C26 is the one cysteine in the target's binding site, sitting in a loop beside the strand residues T27 and V28. Around it the surface is strongly acidic: D10 on a strand, E24 and E30 in loops, D34, E38 and D41 on helices. The target is the HicB family antitoxin of a type II toxin-antitoxin system from Francisella noatunensis. The binder is a nanobody, a single antibody domain that makes contact mostly through three loops, CDR1, CDR2 and CDR3. All structures and rankings here are computed estimates that only experiments could confirm.

Target sequence: MKFRYKLQKDTNDSFLVTFPDIPEACTVIEKLEDLNNEATDALISAFDFYIESNMEIPCYKGKSSDVIFLSTNIALKVLLHNEFISSNIKKVDVFLT

Starting binder sequence: QVQLQESGGGLVQPGGSLRLSCAASGSISGGNLMGWYRQTPGNQRELVATIASFGYRRYADSLKGRFTISRENAENTVYLQMNSLKPEDTAIYYCKYVDLPRDKNADDYWGQGTQVTVSS

This is the structural model for those sequences.
């Protein structure tokens, strides 16, 4: 499971990180080595917003190389949420860590 | 077109606190990022903190723990609570608004800046 990102120059060698499919996840990184950790944290926070709003989380299936891959645990949470939304089943409270 | 109005700067003693405010007006998108940057003479603007429209916060690594960013989306206003202020926090503090339209590059807007002076 993957999400597209874009980098734009910010100030002092920092970068604005945007997500075309999930604009709510926008953040800034101070150095490129922080990209994966900061992007993942921003995405996870945006997922909580989508889940609370009963919105399907848009997932990217194209061939872009500029993508963030989710860990297995996070990917499972997103998949289960989207299946519940797709089937019109009300979300069950508990998903394990 | 987005306009930013900063307030809350001023002179404060070391160890003191200030709360900066920045109100955004104009064509406000639903997906945006707001933040604070600061600049000292002879240096480039540096990140202080950002906050996404749903509340994800990012702080500059060097400033974590003393400053808190927050926002009120109904008023499109961002705040910076600065505690335990030190003389090295003396700078012009700039509000930034990042507009995130779908299918376009982000557009940046800057405030005019507000002076924060921490007396030694």
């Amino acid at each position: 499971m993957k999400f597209r990102y874009k980098l734009q120059k910010d100030t002092n060698d920092s970068f604005l990180v945007t997500f075309p499919d999930i604009p709510e996840a926008c953040t800034v990184i101070e150095k490129l080595e922080d990209l994966n950790n900061e992007a993942t944290d921003a995405l996870i926070s945006a997922f909580d917003f989508y889940i609370e709003s009963n919105m399907e989380i848009p997932c990217y299936k194209g061939k872009s190389s500029d993508v963030i891959f989710l860990s297995t645990n996070i990917a499972l949470k997103v998949l289960l949420h989207n299946e519940f939304i797709s089937s019109n089943i009300k979300k069950v409270d508990v998903f394990l860590t | 077109q987005v306009q930013l109005q900063e307030s809350g700067g001023g002179l404060v003693q070391p160890g003191g606190s200030l709360r900066l405010s920045c109100a955004a007006s104009g064509s406000i998108s639903g997906g945006n990022l707001m933040g604070w940057y600061r600049q000292t003479p002879g240096n480039q603007r540096e990140l202080v903190a950002t906050i996404a429209s749903f509340g994800y916060r990012r702080y500059a690594d060097s400033l974590k723990g003393r400053f808190t960013i927050s926002r009120e989306n109904a008023e499109n206003t961002v705040y910076l609570q600065m505690n335990s202020l030190k003389p090295e926090d003396t700078a012009i503090y700039y509000c930034k608004y990042v507009d995130l339209p779908r299918d376009k590059n982000a557009d940046d807007y800057w405030g005019q800046g507000t002076q924060v002076t921490v007396s030694s």

Both chains are numbered sequentially from their first residue. In the starting model, the binder's L33 (CDR1) and L100 (CDR3) pack against C26. R58 (CDR2) forms salt bridges with E30 and E38, while K96 (CDR3) forms one with D10. Y56 (CDR2) lies along the helix at D41, A42 and S45. Framework residues Y37, R45 and W110 cover T11. Each round below edits the best design so far, called the current lead.

### Round 1: R58→K

The edit swaps one positively charged CDR2 residue for another. The design ranks higher and becomes the current lead. R58 bridged both E30 and E38 and made a side-chain H-bond to the backbone of V28. K58 keeps the salt bridge with E30 and packs on V28 and E38. The positive charge still suits this acidic patch, but the contacts do not explain why lysine does better with fewer polar links.

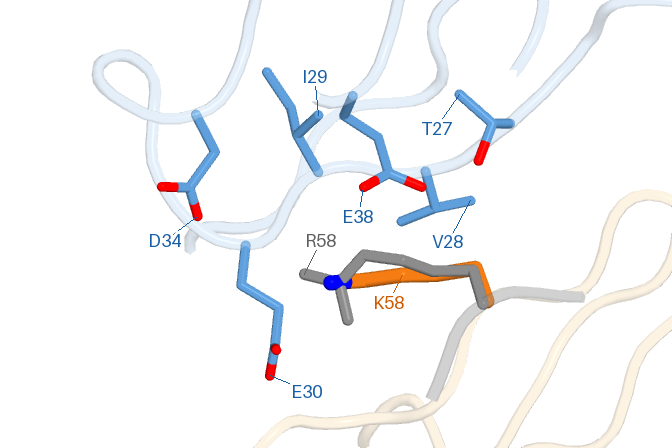
Close-up of R58→K near V28, E30 and E38, with the old side chain gray, the new one orange and the target's residues blue. Throughout, dashed lines are the polar contacts of just the one model drawn; the text counts only contacts that most of the models share.

### Round 2: K58→R + L100→M

The first edit restores arginine in CDR2; the second exchanges one oily CDR3 side chain for another. Together they rank lower, so K58 and L100 stay. R58 recovers its H-bond to the backbone of V28 and its salt bridges with E30 and E38, and M100 packs on T18, P23 and C26 just as L100 did. Nearby, F54 loses Y50 and Y56 loses its packing on E38. The drop agrees with round 1, though the share due to L100→M is unknown.

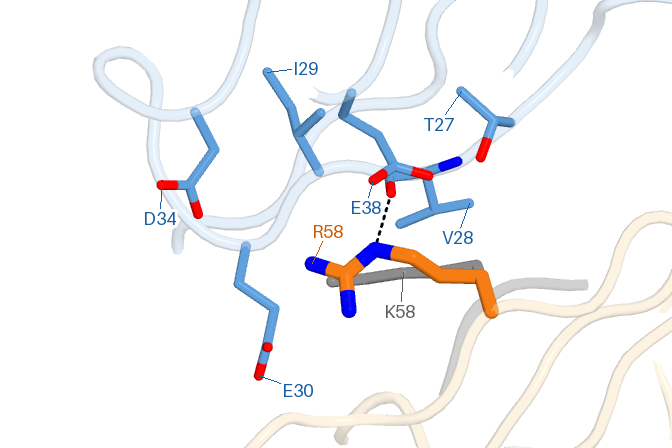
Close-up of K58→R near V28, E30 and E38.

### Round 3: G30→Y + K96→E

Here a large aromatic residue enters CDR1 and a CDR3 charge is reversed. The pair ranks lower than the current lead, which stands. Y30 does find a partner, packing on E24 and H-bonding to it, where G30 had no steady contact. At the other edit, K96 had a salt bridge with D10, and E96 instead places a negative charge close to that aspartate. Y37 also stops packing on D10, and Q44 loses its H-bond to the backbone of N12. Repulsion between E96 and D10 is a likely contributor, but the two edits are not separated.

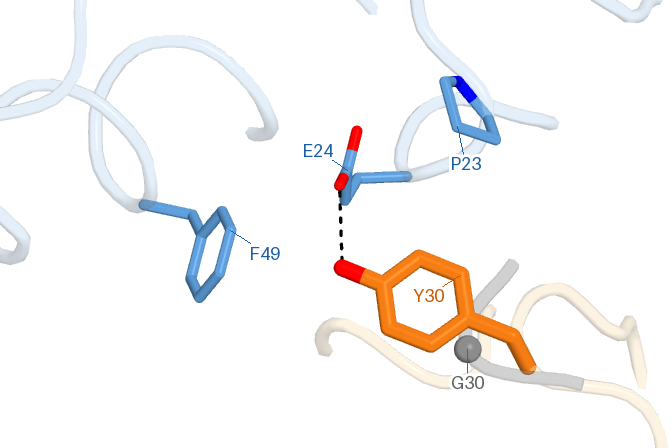
Close-up of G30→Y near P23, E24 and F49.

### Round 4: G31→T

This CDR1 edit gives a bare glycine a small, polar side chain. It ranks higher and is carried forward. G31 had no steady contact; T31 packs on P23 and E24. Elsewhere K58 regains a salt bridge with E38, while Y56 gives up its packing on T27 and E38. The gain probably comes from the added contact with the P23 and E24 loop, which a modest side chain can make without bringing in a charge.

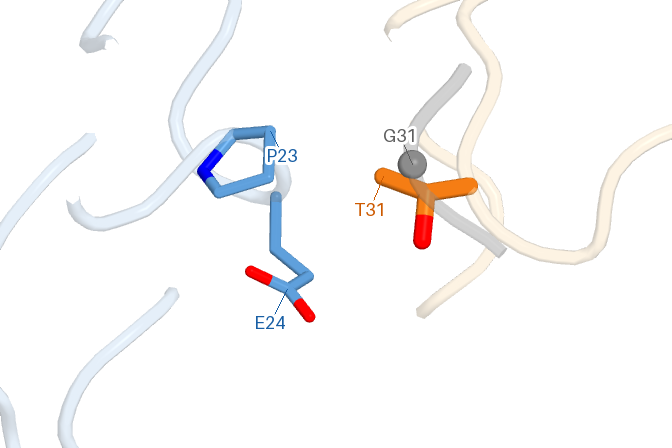
Close-up of G31→T beside P23 and E24.

### Round 5: L33→M + A52→S

One edit changes the oily CDR1 residue on C26, and the other adds a hydroxyl in CDR2. The result ranks level with the current lead, which is kept. M33 reaches L16 and V28 as well as C26, whereas S52 makes only slight contact with C26. Against that, T31 loses E24, and F54 loses S45 and A46. These gains and losses may roughly cancel.

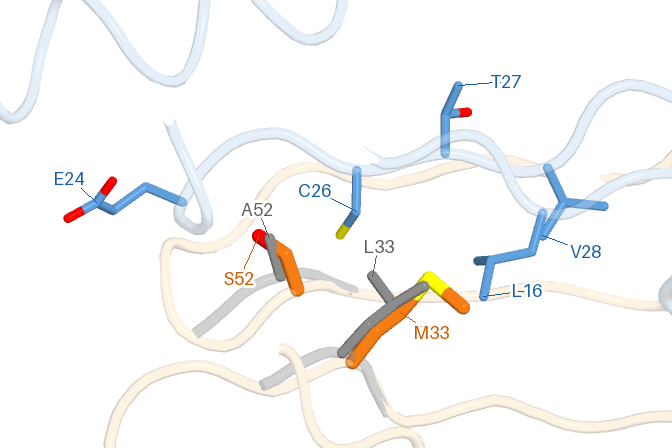
Close-up of L33→M and A52→S near L16, C26 and V28.

### Round 6: T31→E + K96→L

The CDR1 edit introduces a negative charge, and the CDR3 edit removes a positive one. This design ranks far lower, and the current lead stays. In the lead, T31 packs on P23 and E24 and K96 pairs with D10. With both edits, the model no longer places the binder reliably, so there are no new contacts to interpret. Both changes make the binder less positive against an acidic surface, which plausibly hurts, but the blame cannot be divided.

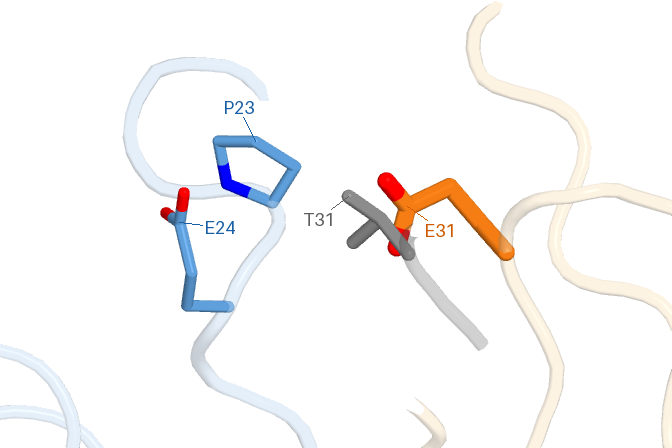
Close-up of T31→E near P23 and E24.

### Round 7: A52→T + D103→G + A106→P

One edit enlarges a CDR2 residue, and two reshape CDR3. The trio ranks higher and becomes the current lead. T52 packs on C26, which A52 did not. G103 forms a backbone-to-backbone H-bond with P20. P106 gives up the backbone H-bond that A106 made to Q8 but packs on L16 and T18. R102 also gains a salt bridge with E24 and an H-bond to Y50, while Y56 loses its H-bond to E38. The new contacts may outweigh the lost ones, but no single edit can claim the gain.

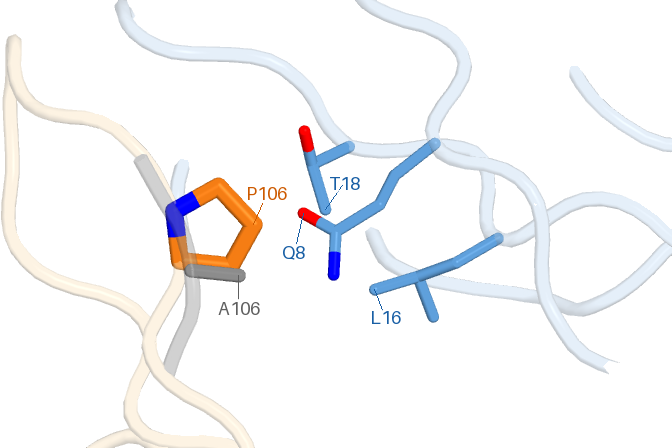
Close-up of A106→P near Q8, L16 and T18.

### Round 8: F54→V + D108→E

In CDR2 a bulky aromatic becomes a small oily residue; in CDR3 one acid replaces another, slightly longer one. The pair ranks higher and is carried forward. V54 packs on E24 and F49, the same residues F54 touched. E108 keeps the H-bond to Q8 but sits close to the like-charged D10. Y56 packs on T27 again. These small shifts do not clearly explain the improvement.

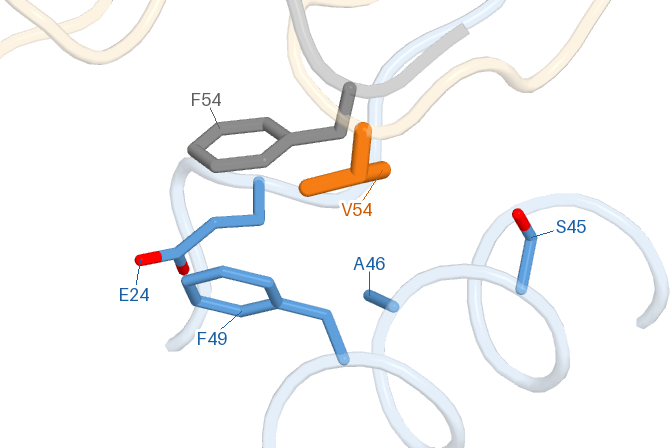
Close-up of F54→V near E24 and F49.

### Round 9: Y56→F

The edit removes only the hydroxyl from a CDR2 aromatic ring. It ranks level, leaving the current lead in place. Y56 packs on T27, D41, A42 and S45; F56 keeps all but T27, and K58 adds packing on E38. Y56 has no H-bond in the current lead, so the hydroxyl probably matters little here.

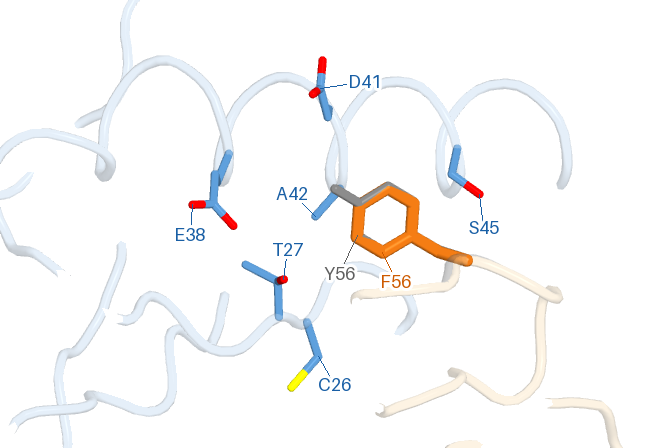
Close-up of Y56→F near T27, D41, A42 and S45.

### Round 10: P101→H

A CDR3 proline gives way to a polar ring. There is no real change in rank, and P101 stays. P101 only grazes P23, and H101 only grazes P20 and P23. The neighboring R102 loses its salt bridge with E24, yet the ranking holds. Position 101 probably lies at the margin of the interface.

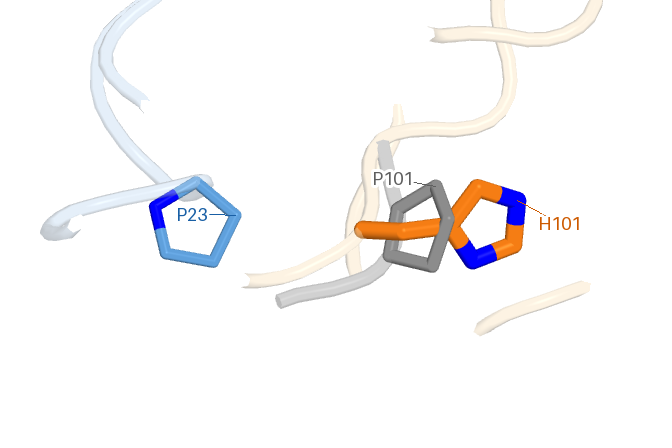
Close-up of P101→H beside P23.

### Round 11: Y56→H

This time the CDR2 ring becomes a smaller, more polar one. The design again ranks level, and Y56 remains. H56 loses T27 but keeps D41, A42 and S45, with an added H-bond to S45. As with phenylalanine, a flat ring still covers the helix, which may be what counts most.

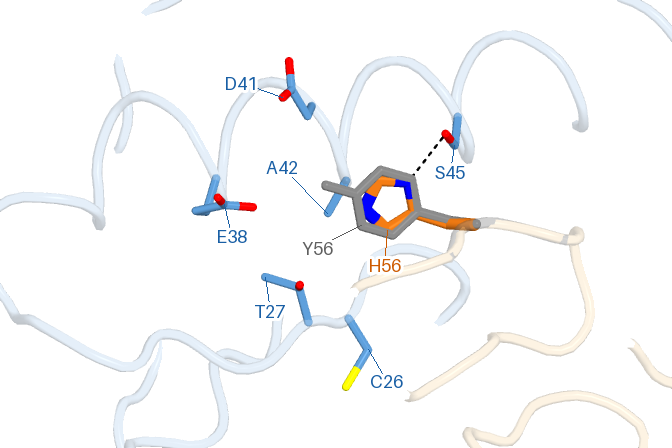
Close-up of Y56→H near T27, D41, A42 and S45.

### Round 12: L33→M

Methionine returns to CDR1, now on its own. It ranks about even with the current lead, so L33 is retained. Both side chains pack on C26, and the only other shift is that Y56 loses T27. Either flexible, oily residue seems to suit the cysteine.

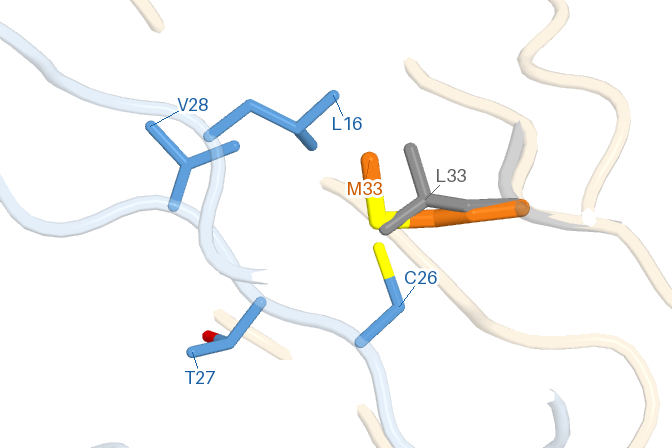
Close-up of L33→M beside C26.

### Round 13: T31→K + Y56→S + P106→Q

These edits put a positive charge in CDR1, a very small residue in CDR2 and a longer polar one in CDR3. Together they rank lower, and the current lead stands. K31 still packs on P23 and E24, and Q106 packs on T18. S56, however, merely grazes S45, where Y56 covered T27, D41, A42 and S45. R102 also loses its salt bridge with E24. The lost ring is the plainest suspect, though not a proven one.

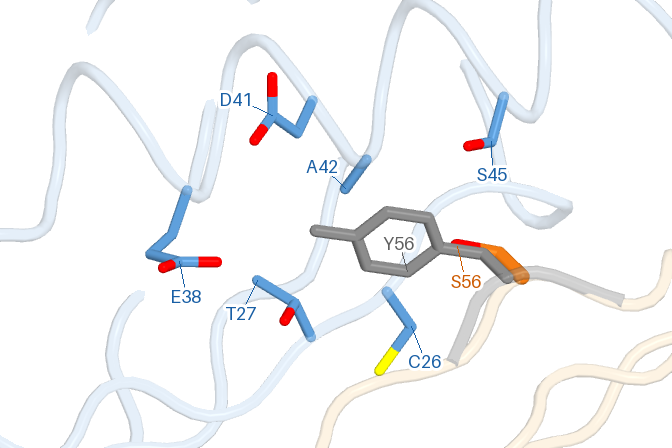
Close-up of Y56→S near T27, D41, A42 and S45.

### Round 14: K96→H

A single CDR3 edit replaces lysine with histidine. It ranks lower, so K96 stays. K96 forms a salt bridge with D10; H96 has no steady contact with the target. Y37 stops packing on D10, Q44 loses its H-bond to the backbone of N12, and R45 loses its backbone H-bond to T11. Histidine is shorter and mostly uncharged at neutral pH, which likely leaves D10 without its partner.

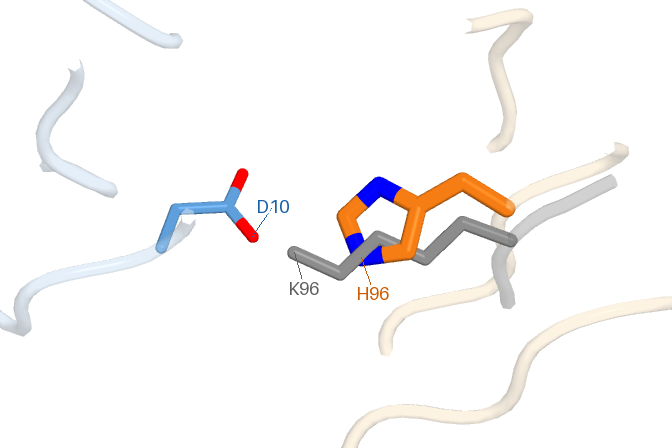
Close-up of K96→H near D10.

### Round 15: T50→H

A small CDR2 residue becomes a larger ring. The edited design ranks lower, and T50 is kept. T50 only grazes V28, while H50 packs on T27 and V28, and K58 gains an H-bond to the backbone of V28. Yet L47 loses E30 and Y56 loses T27. The extra bulk may disturb its neighbors more than its own contacts repay.

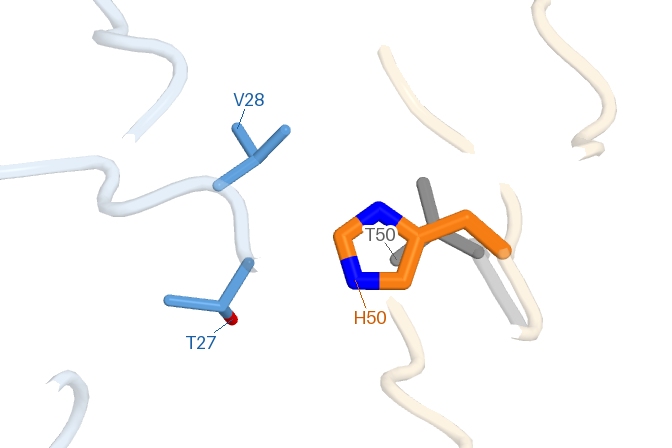
Close-up of T50→H near T27 and V28.

### Round 16: G103→L

The edit adds an oily side chain to a CDR3 glycine. It neither gains nor loses rank, and G103 remains. L103 keeps the backbone-to-backbone H-bond with P20 and packs on P20 and D21. Y56 loses T27, and R102 loses its salt bridge with E24, which may offset the new packing.

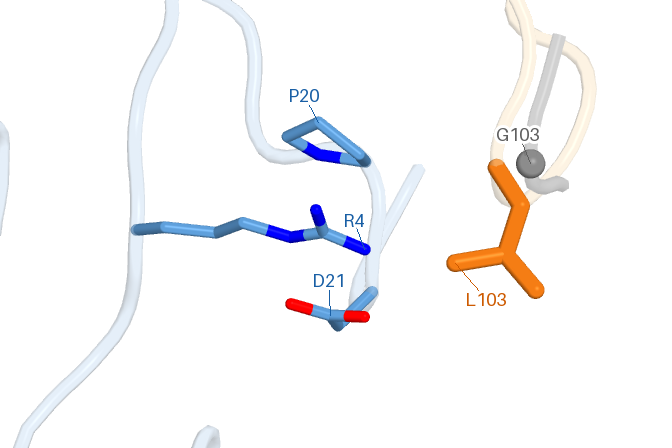
Close-up of G103→L near P20 and D21.

### Round 17: V54→T + Y56→L + P106→G

Two CDR2 edits and one in CDR3 make a residue more polar, replace a ring with a branched chain and strip a side chain away. The combination ranks far lower, and the current lead holds. T54 still packs on E24 and F49. L56 keeps A42 and S45 but loses T27 and D41, G106 has no steady contact, and R45 loses its contacts with T11. Lost coverage at 56 and 106 may contribute, but the edits are not separated.

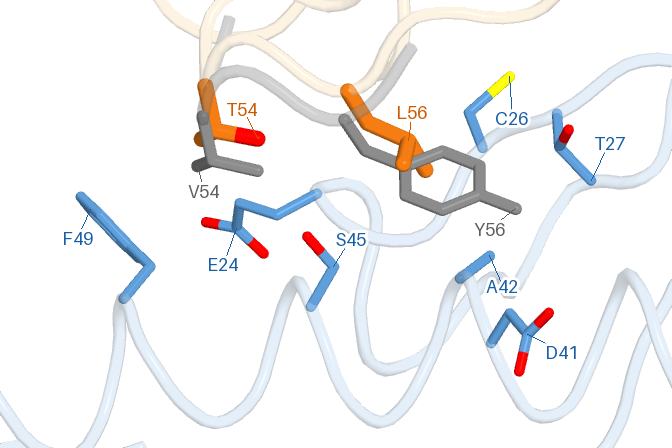
Close-up of V54→T and Y56→L near E24, T27, D41, A42, S45 and F49.

### The best design

The overall best is the lead set in round 8. It carries R58→K, G31→T, A52→T, D103→G, A106→P, F54→V and D108→E, and it ranks far higher than the starting design.

Final binder sequence: QVQLQESGGGLVQPGGSLRLSCAASGSISGTNLMGWYRQTPGNQRELVATITSVGYRKYADSLKGRFTISRENAENTVYLQMNSLKPEDTAIYYCKYVDLPRGKNPDEYWGQGTQVTVSS

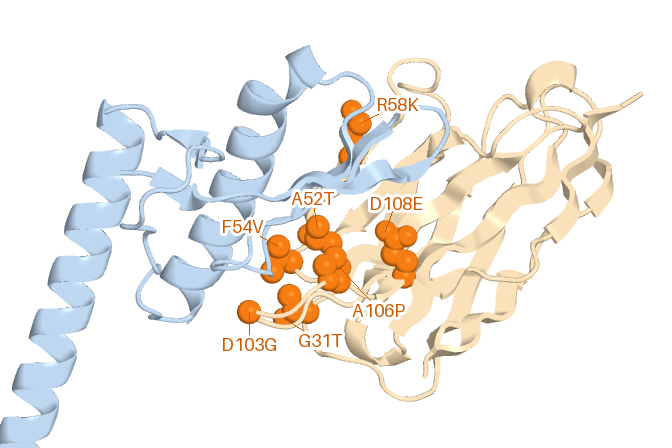
The whole final complex, with the target pale blue, the binder pale orange and the side chains that differ from the start shown as orange spheres.

### What this target wants from a binder

The predictions favor positive charge facing the acidic surface. Position 96 needs lysine near D10: histidine alone ranks lower, and glutamate and leucine both appear in losing combinations. Position 58 favors lysine near E30 and E38, ahead of arginine.

Position 56 favors a flat ring over D41, A42 and S45. Tyrosine, phenylalanine and histidine rank alike, while serine and leucine appear only in losing combinations. Position 33 wants an oily side chain on C26, and leucine and methionine serve equally well.

Small residues suit several places. Threonine at 31 helps by packing on P23 and E24; glutamate and lysine there occur only in losing mixtures. Threonine at 50 is better than histidine. Threonine at 52, valine at 54 and proline at 106 arrived in winning combinations, so their separate worth is uncertain. Positions 101 and 103 look tolerant.

What to avoid, then, is negative charge facing D10 or E24, loss of the lysine at 96, loss of the ring at 56, and added bulk at 50. The framework contacts of Y37, Q44, R45 and W110 with the D10 to N12 stretch were never edited directly, so keeping them is sensible caution rather than a tested lesson.